Redesigning a minibinder for an SRPBCC family protein

The target is an SRPBCC family protein from Alphaproteobacteria, possibly a single domain of it.

Target sequence: MKHADMDAYGVVEAPNVVRFERLLPGPAERIWSYLTEADKRCQWLAGGAMEERVGGAAQLVFRHADFTDETPPDQYREMNENGFVSEGRILEWDPPRVLAMTWPGEGEGSEVRFELFPEGDRVLLVVTHSRLAGRGEMANVSGGWHAHLAVLDAVLSGRPVPPFWARITALEAEYEQRFSQT

Starting binder sequence: SDLEALMQTPEFRAFMNRFMNPLRLMMAQYRQMRESGRSSEEELRKMEERIERLKEGYRDGFEKQFLNQ

Co-folded model of the target and the binder:
């Protein structure tokens, strides 16, 4: 397999589990800082501080206006401007290889695991989102991951932030279609 | 019916899933703020306003996407 497509689709890896793969510019320590440091993580996903240990607090502040000037769809207006704060916990902390944390969601919530595998001057990022409540939530988070990971790749590559809101509605519908079919 | 057909589309299903998750999370946060007794009336009112603006955004989005408003 050649380098992973920057826009490759996430897949259902197991019941209630989705997986994304992205081949990113290295080194792994740089990517790690974009997963763990608030001022870097807000450039593609969410701000908020993390305590750097298993069991530590992991605050995520999802405010899309931090990285895009696009006008959001009306349903995302409040989130884009004022943000949503999640209070979670670190589940795994093995720099610069593995970060896992709780994730906000239905019921008791879900879990996200980031893994970094150096491959020469590039690094394979694997994102595994597990303990999802069902196919609806799986499709929803996958549209988000798809769009957010494209922003991460652009930031790490020194490219302009790609359209985010312009793509989100179509991506979310596409994942509904993909995941409603077996 | 036209309504039944709409409800089967991935666009409609994705739209409805988007609304329920953030609404559920914000409502749970609001309930925790009320039950804890540690939030001021002003903080509670501001959270109520945020929840109403979230609902308004989803209503506006639904109308634009599905009802040609």
């Amino acid at each position: 397999m050649k380098h992973a497509d920057m826009d490759a689709y996430g897949v259902v890896e197991a019941p209630n589990v989705v997986r994304f793969e992205r081949l990113l510019p290295g080194p792994a320590e740089r990517i790690w800082s974009y997963l763990t440091e608030a001022d870097k993580r807000c450039q593609w996903l969410a701000g908020g501080a993390m305590e750097e240990r298993v069991g530590g607090a992991a605050q995520l502040v999802f405010r899309h206006a931090d990285f895009t000037d696009e006008t959001p769809p009306d349903q995302y207006r409040e989130m884009n401007e004022n943000g949503f704060v999640s209070e979670g916990r670190i589940l795994e902390w093995d720099p610069p290889r593995v970060l896992a944390m709780t994730w906000p969601g239905e019921g008791e919530g879900s879990e996200v695991r980031f893994e970094l595998f150096p491959e020469g001057d590039r690094v394979l990022l694997v994102v595994t989102h597990s303990r999802l409540a069902g196919r609806g939530e799986m499709a929803n988070v996958s549209g988000g991951w798809h769009a957010h990971l494209a922003v991460l790749d652009a930031v790490l590559s020194g490219r302009p932030v790609p359209p985010f809101w312009a793509r989100i509605t179509a991506l979310e519908a596409e994942y509904e279609q993909r995941f409603s079919q077996t | 019916s036209d309504l039944e057909a709409l409800m089967q589309t991935p666009e409609f299903r994705a739209f409805m899933n988007r609304f329920m998750n953030p609404l559920r999370l914000m409502m749970a946060q609001y309930r925790q703020m009320r039950e804890s007794g540690r939030s001021s009336e002003e903080e509670l009112r501001k959270m109520e306003e945020r929840i109403e603006r979230l609902k308004e955004g989803y209503r506006d989005g639904f109308e634009k996407q599905f009802l040609n408003q």

Every structure and binding outcome described here came from a computer model rather than a measurement.

The first trial made two replacements in the binder's second helix, asparagine 17 to serine and methionine 26 to phenylalanine. Asn17 had touched the target's Gly136 and hydrogen-bonded to its Glu176, while Met26 lay against its Phe84. The pair came out ahead in the prediction and became the baseline. Ser17 only grazed the target's Asn140, Phe26 stayed on Phe84, and the binder shifted, bringing its Pro22 to the target's Tyr76 and its Gln29 to Phe84. Pairing two aromatic rings may have helped, but neither replacement was tested alone.

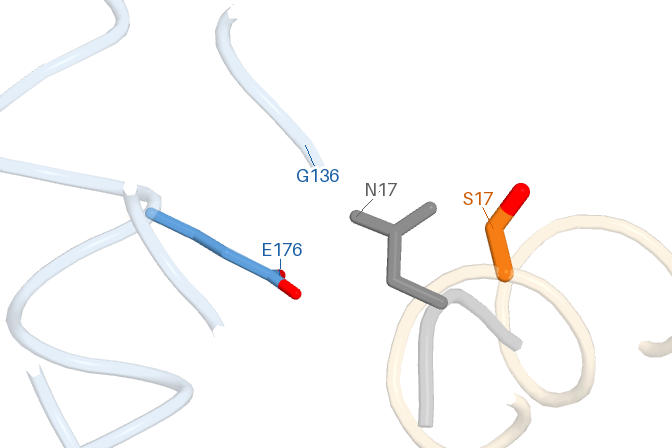
Asparagine 17 to serine near the target's Gly136 and Glu176, with the old side chain gray, the new one orange and target residues blue. Throughout, dashed lines are the polar contacts of just the one model drawn; the text follows the consensus of the predictions, so the two can differ.

Trial 2 changed arginine 24 to lysine, phenylalanine 26 to leucine and lysine 64 to serine. Arg24 and Lys64 had formed salt bridges with the target's Glu106 and Asp74, and Phe26 had met its Phe84. Predicted affinity fell sharply, and the model could not place the binder reliably. Giving up a ring and a charge pair together may have cost too much.

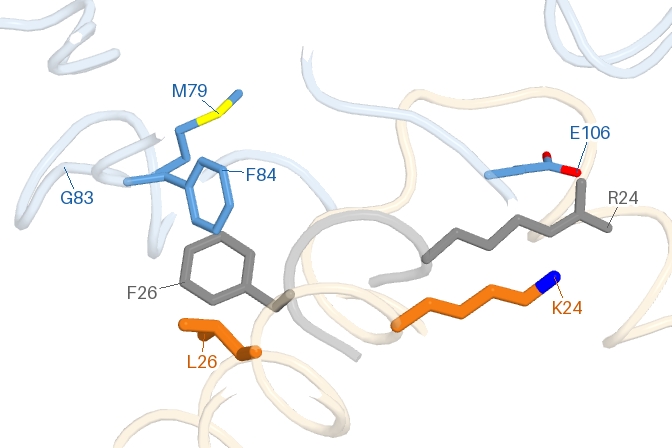
Phenylalanine 26 to leucine and arginine 24 to lysine, with the target's Met79, Gly83, Phe84 and Glu106.

Trial 3 was a single replacement in the second helix, leucine 25 to methionine. Leu25 had rested against the target's Phe84 and Pro104. The predicted effect was strongly negative. Met25 kept Phe84 but traded Pro104 for Met79, and the binder's Lys64 lost its close fit against the target's Asp74. A branched leucine may fill this hydrophobic spot better than a flexible methionine.

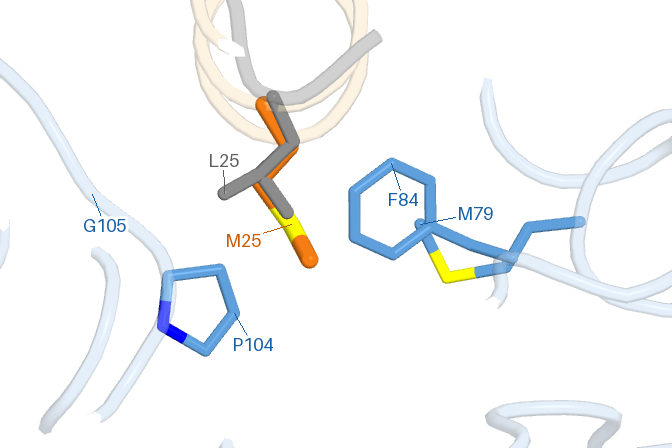
Leucine 25 to methionine among the target's Met79, Phe84, Pro104 and Gly105.

Trial 4 changed alanine 28 to glycine, at a second-helix position with no consistent target contact. The variant was more likely to bind, by the model, and became the baseline. Gly28 made no steady contact either, but the binder's Phe19 gained contacts with the target's Phe164 and Trp165. Glycine usually destabilizes a helix, though here it may have let the helix settle differently.

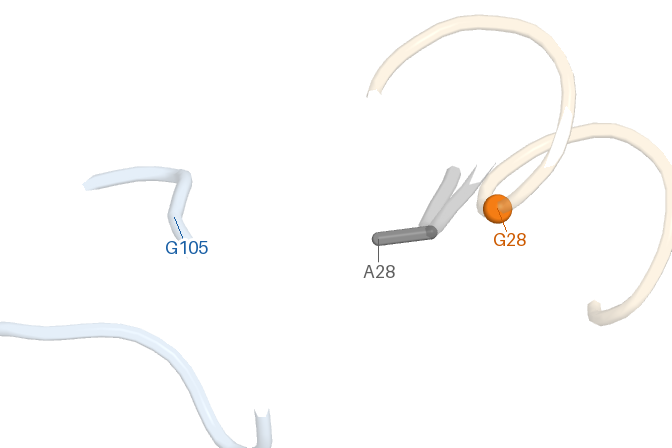
Alanine 28 to glycine, shown with the target's Gly105.

In trial 5, arginine 18 went to glutamate and arginine 50 to threonine. Arg18 had touched the target's Asn140 and bonded to it through the binder's backbone. Arg50, in the third helix, had a salt bridge to the target's Glu78 and a hydrogen bond to its Gly83 backbone. This design came out far behind in the prediction. Glu18 kept only the backbone bond, Thr50 merely touched Glu78, and the binder's Phe19 lost several aromatic partners. Removing two positive charges and adding a negative one probably suited this acidic surface poorly.

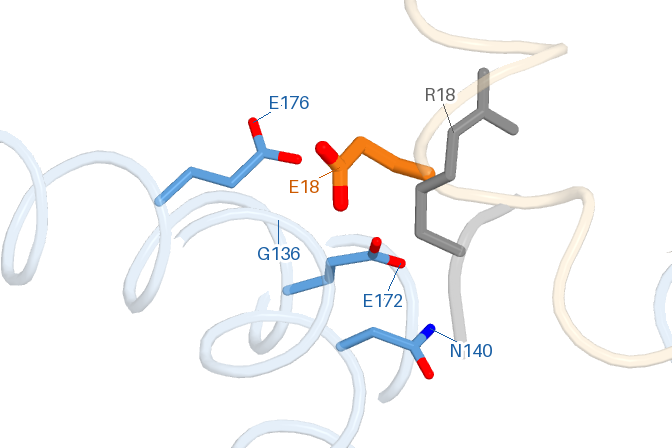
Arginine 18 to glutamate, with the target's Gly136, Asn140, Glu172 and Glu176.

Trial 6 combined phenylalanine 15 to serine, methionine 20 to tryptophan and tyrosine 58 to glutamine. Phe15 and Tyr58 had both leaned on the target's Gln75, and Met20 on its Phe62. The variant was much less likely to bind, by the model. Trp20 reached further, adding the target's Trp103, Asn140 and Val141, but Ser15 lost Gln75 and Gln58 hardly met it. Losing both rings around Gln75 may have outweighed the new contacts, unless the bulky tryptophan was itself a burden.

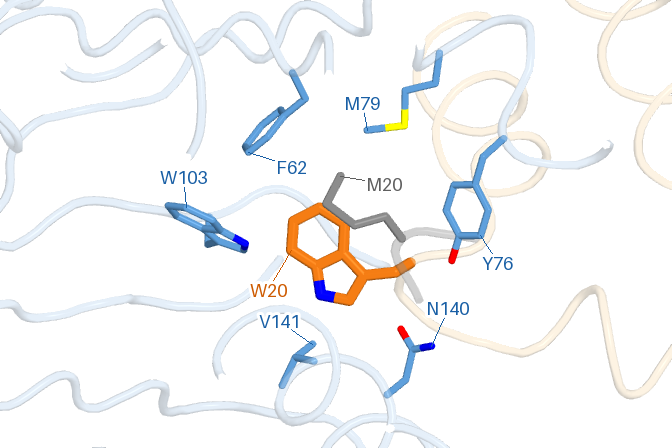
Methionine 20 to tryptophan amid the target's Phe62, Tyr76, Met79, Trp103, Asn140 and Val141.

Trial 7 changed arginine 53 to methionine and lysine 64 to phenylalanine, both in the third helix. The old residues had made salt bridges to the target's Glu78 and Asp74, respectively. Predicted affinity dropped steeply, and no dependable binding position emerged. Neither hydrophobic side chain could pair with a carboxylate, which may explain the loss.

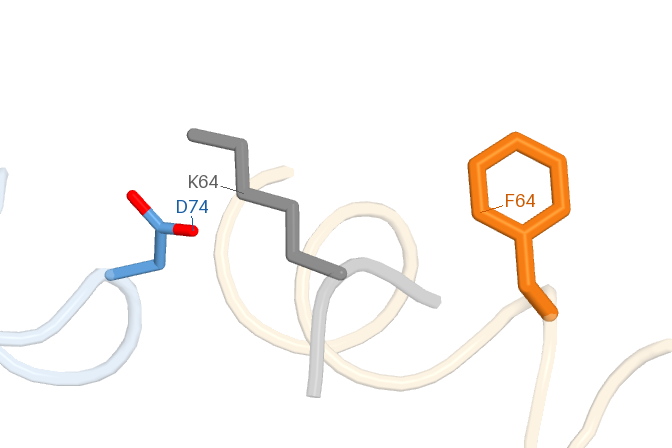
Lysine 64 to phenylalanine beside the target's Asp74, with the variant overlaid on the earlier design's pose.

Trial 8 brought together arginine 18 to leucine, phenylalanine 26 to isoleucine and tyrosine 58 to histidine. These positions had touched the target's Asn140, Phe84 and Gln75, in that order. The predicted effect was heavily negative, with the binder's placement left uncertain. All three side chains became smaller, perhaps loosening separate parts of the interface at once.

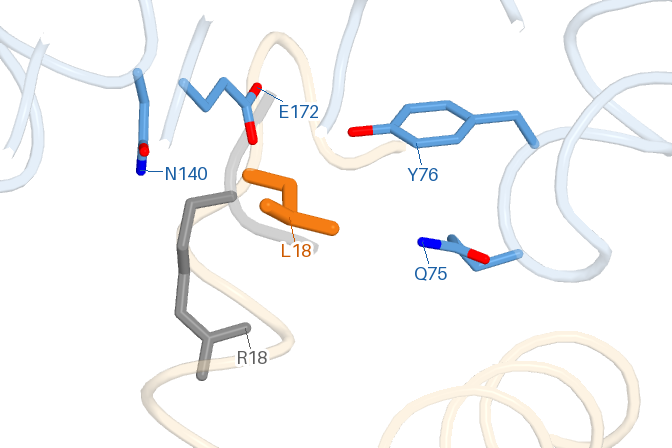
Arginine 18 to leucine, with the target's Gln75, Tyr76, Asn140 and Glu172.

Trial 9 changed alanine 14 to lysine, arginine 53 to tyrosine and tyrosine 58 to phenylalanine. Ala14 had just brushed the target's Thr169, Arg53 had paired with its Glu78, and Tyr58 had lain against its Gln75. The variant fell well behind in the prediction and had no trustworthy bound structure. Larger or differently shaped side chains at 14 and 53 may have fitted badly, but there were no reliable contacts to check.

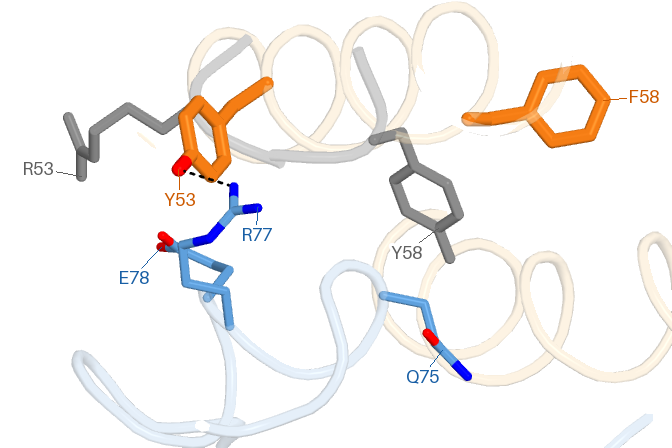
Arginine 53 to tyrosine and tyrosine 58 to phenylalanine, near the target's Gln75, Arg77 and Glu78.

The replacements in trial 10 were phenylalanine 15 to leucine, arginine 18 to lysine and arginine 50 to proline. Phe15 had contacted the target's Gln75, Arg18 its Asn140, and Arg50 its Glu78 and Gly83. By the model, binding became far less likely, and the docking was uncertain. Proline is a plausible culprit, since it removes the salt bridge and tends to break a helix.

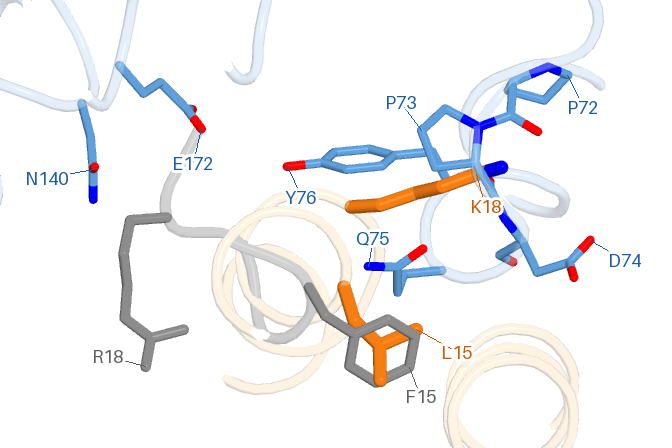
Arginine 18 to lysine and phenylalanine 15 to leucine, overlaid on the earlier pose, with the target's Pro72 through Tyr76, Asn140 and Glu172.

Trial 11 changed arginine 18 to methionine and arginine 24 to glutamate. Arg18 had sat against the target's Asn140, and Arg24 had formed a salt bridge with its Glu106. Predicted affinity was essentially unchanged, so the baseline stayed. Met18 kept the backbone bond to Asn140 and touched the target's Thr169 and Glu172, while Glu24 made no lasting contact. Neither arginine seemed indispensable, although a gain at one position could have masked a loss at the other.

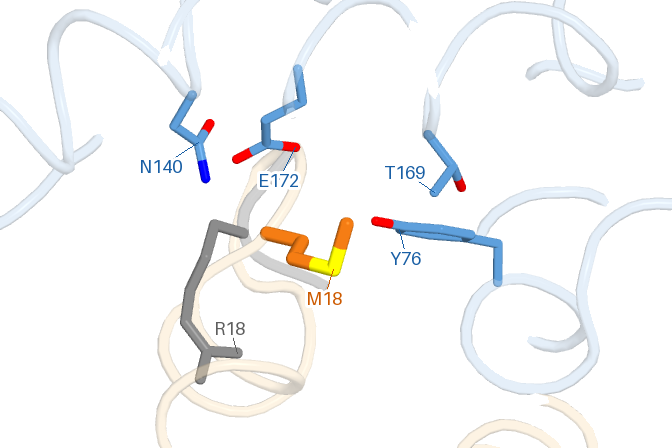
Arginine 18 to methionine, with the target's Tyr76, Asn140, Thr169 and Glu172.

Trial 12 paired phenylalanine 26 to methionine with leucine 54 to methionine. Phe26 had met the target's Phe84, and Leu54, in the third helix, its Glu78. The predicted effect was large and negative. Met54 still touched Glu78, but Met26 only skimmed Gly83 and Phe84, and the binder's Phe15 lost its fit against the target's Gln75. This again suggested a preference for phenylalanine at 26, without isolating it.

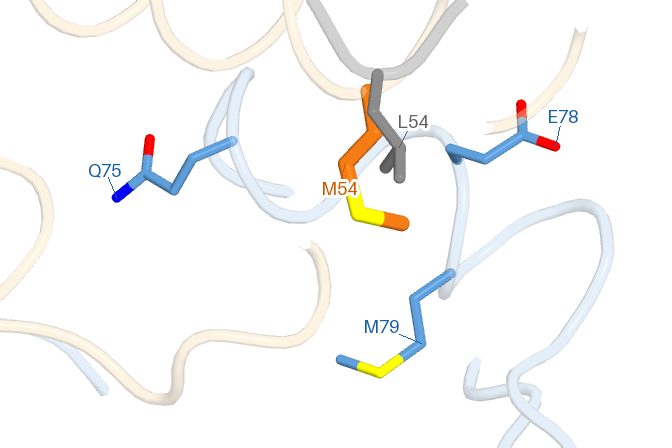
Leucine 54 to methionine beside the target's Gln75, Glu78 and Met79.

Trial 13 changed arginine 18 to serine, phenylalanine 26 to tryptophan and lysine 64 to proline. Their target partners had been Asn140, Phe84 and Asp74, respectively. Predicted affinity plunged, and the model found no convincing arrangement. Proline would have removed a charge pair and could have disrupted the third helix, so this said little about tryptophan at 26.

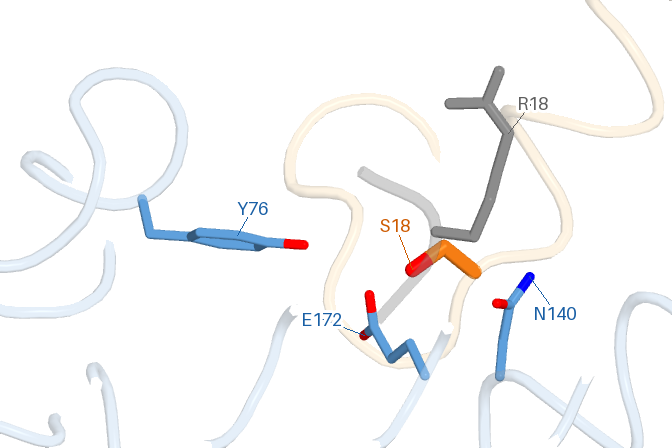
Arginine 18 to serine, with the target's Tyr76, Asn140 and Glu172.

Trial 14 applied leucine 25 to methionine to the baseline that now carried Gly28, where Leu25 touched the target's Phe84. It came out far behind in the prediction, as it had before. Met25 reached the target's Met79, Phe84 and Pro104, yet the binder's Phe19 lost the target's Phe164, Trp165 and Ile168. The extra local contacts may have come at the expense of how the whole helix sat.

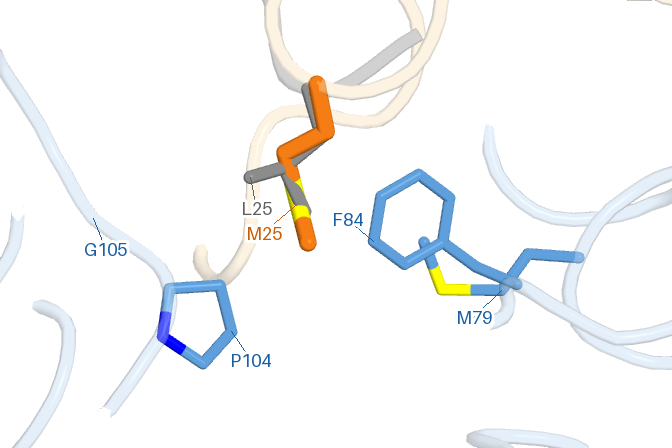
Leucine 25 to methionine in the Gly28 design, with the target's Met79, Phe84, Pro104 and Gly105.

Trial 15 changed proline 22 to phenylalanine, arginine 53 to asparagine and tyrosine 58 to phenylalanine. Pro22 had lain against the target's Tyr76 and Met79, Arg53 had paired with its Glu78, and Tyr58 had touched its Gln75. Predicted affinity rose, and this became the baseline. The new residues kept the same partners, though Asn53 made no salt bridge. The binder's Pro10 and Glu11 gained contact with the target's Ala173, while its Phe19 lost Tyr76. Phenylalanine at 22 may have regularized the helix and offered more hydrophobic surface, but the credit belonged to all three together.

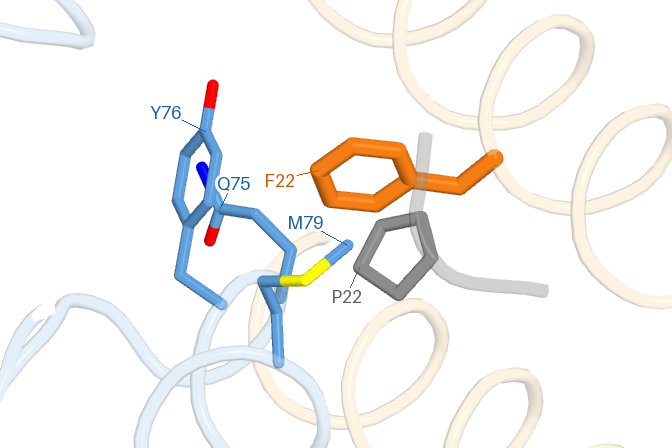
Proline 22 to phenylalanine beside the target's Gln75, Tyr76 and Met79.

Trial 16 changed glutamate 11 to arginine and phenylalanine 58 to tyrosine. Glu11 had touched the target's Ala173, and Phe58 its Gln75. The model rated this variant much less likely to bind. Both contacts survived, but the binder's Ala14 lost its backbone bond to the target's Asn140 and its contact with Glu176. Earlier baselines had carried Tyr58, so Arg11 may have been responsible, though the contacts did not settle it.

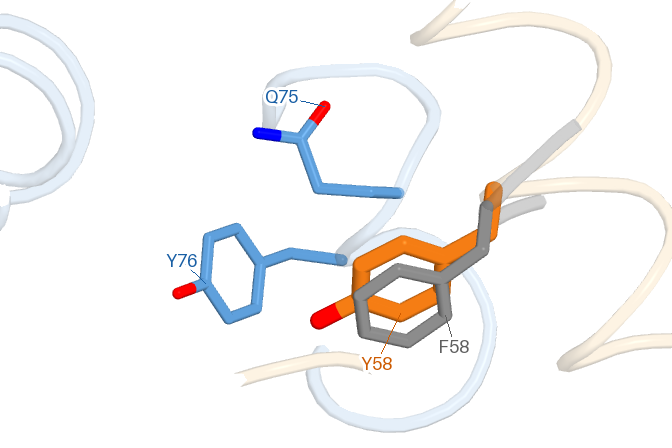
Phenylalanine 58 to tyrosine, with the target's Gln75 and Tyr76.

The best design overall came from trial 15 and carried Ser17, Phe22, Phe26, Gly28, Asn53 and Phe58. It was far more likely to bind than the starting design, by the model, and its interface was predicted with confidence.

Final binder sequence: SDLEALMQTPEFRAFMSRFMNFLRLFMGQYRQMRESGRSSEEELRKMEERIENLKEGFRDGFEKQFLNQ

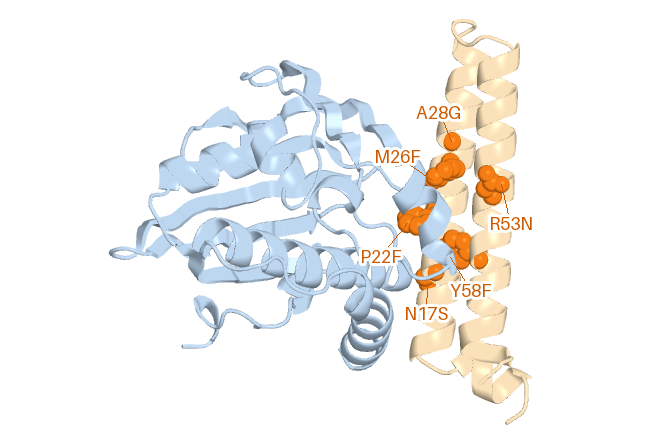
The final complex, with the target pale blue, the binder pale orange and side chains that differ from the start as orange spheres.

Against this target, the predictions favor a hydrophobic center, with the binder's Phe22, Leu25 and Phe26 covering the target's Tyr76, Met79, Phe84 and Pro104, and rings at binder positions 15 and 58 flanking the target's Gln75. The clearest evidence, from single replacements, is for leucine over methionine at 25 and glycine over alanine at 28.

Around that center, the favored design meets acidic residues with positive ones: the binder's Arg50 with the target's Glu78, Lys64 with Asp74, and Arg13 with Glu176. Its Arg18 and Arg24 also form salt bridges, but appear more negotiable, and position 53 can do without a charge. The predictions argue against stripping the charge from 50 or 64, putting proline there, or giving up phenylalanine at 15 or 26, although each of those was tested only alongside other replacements.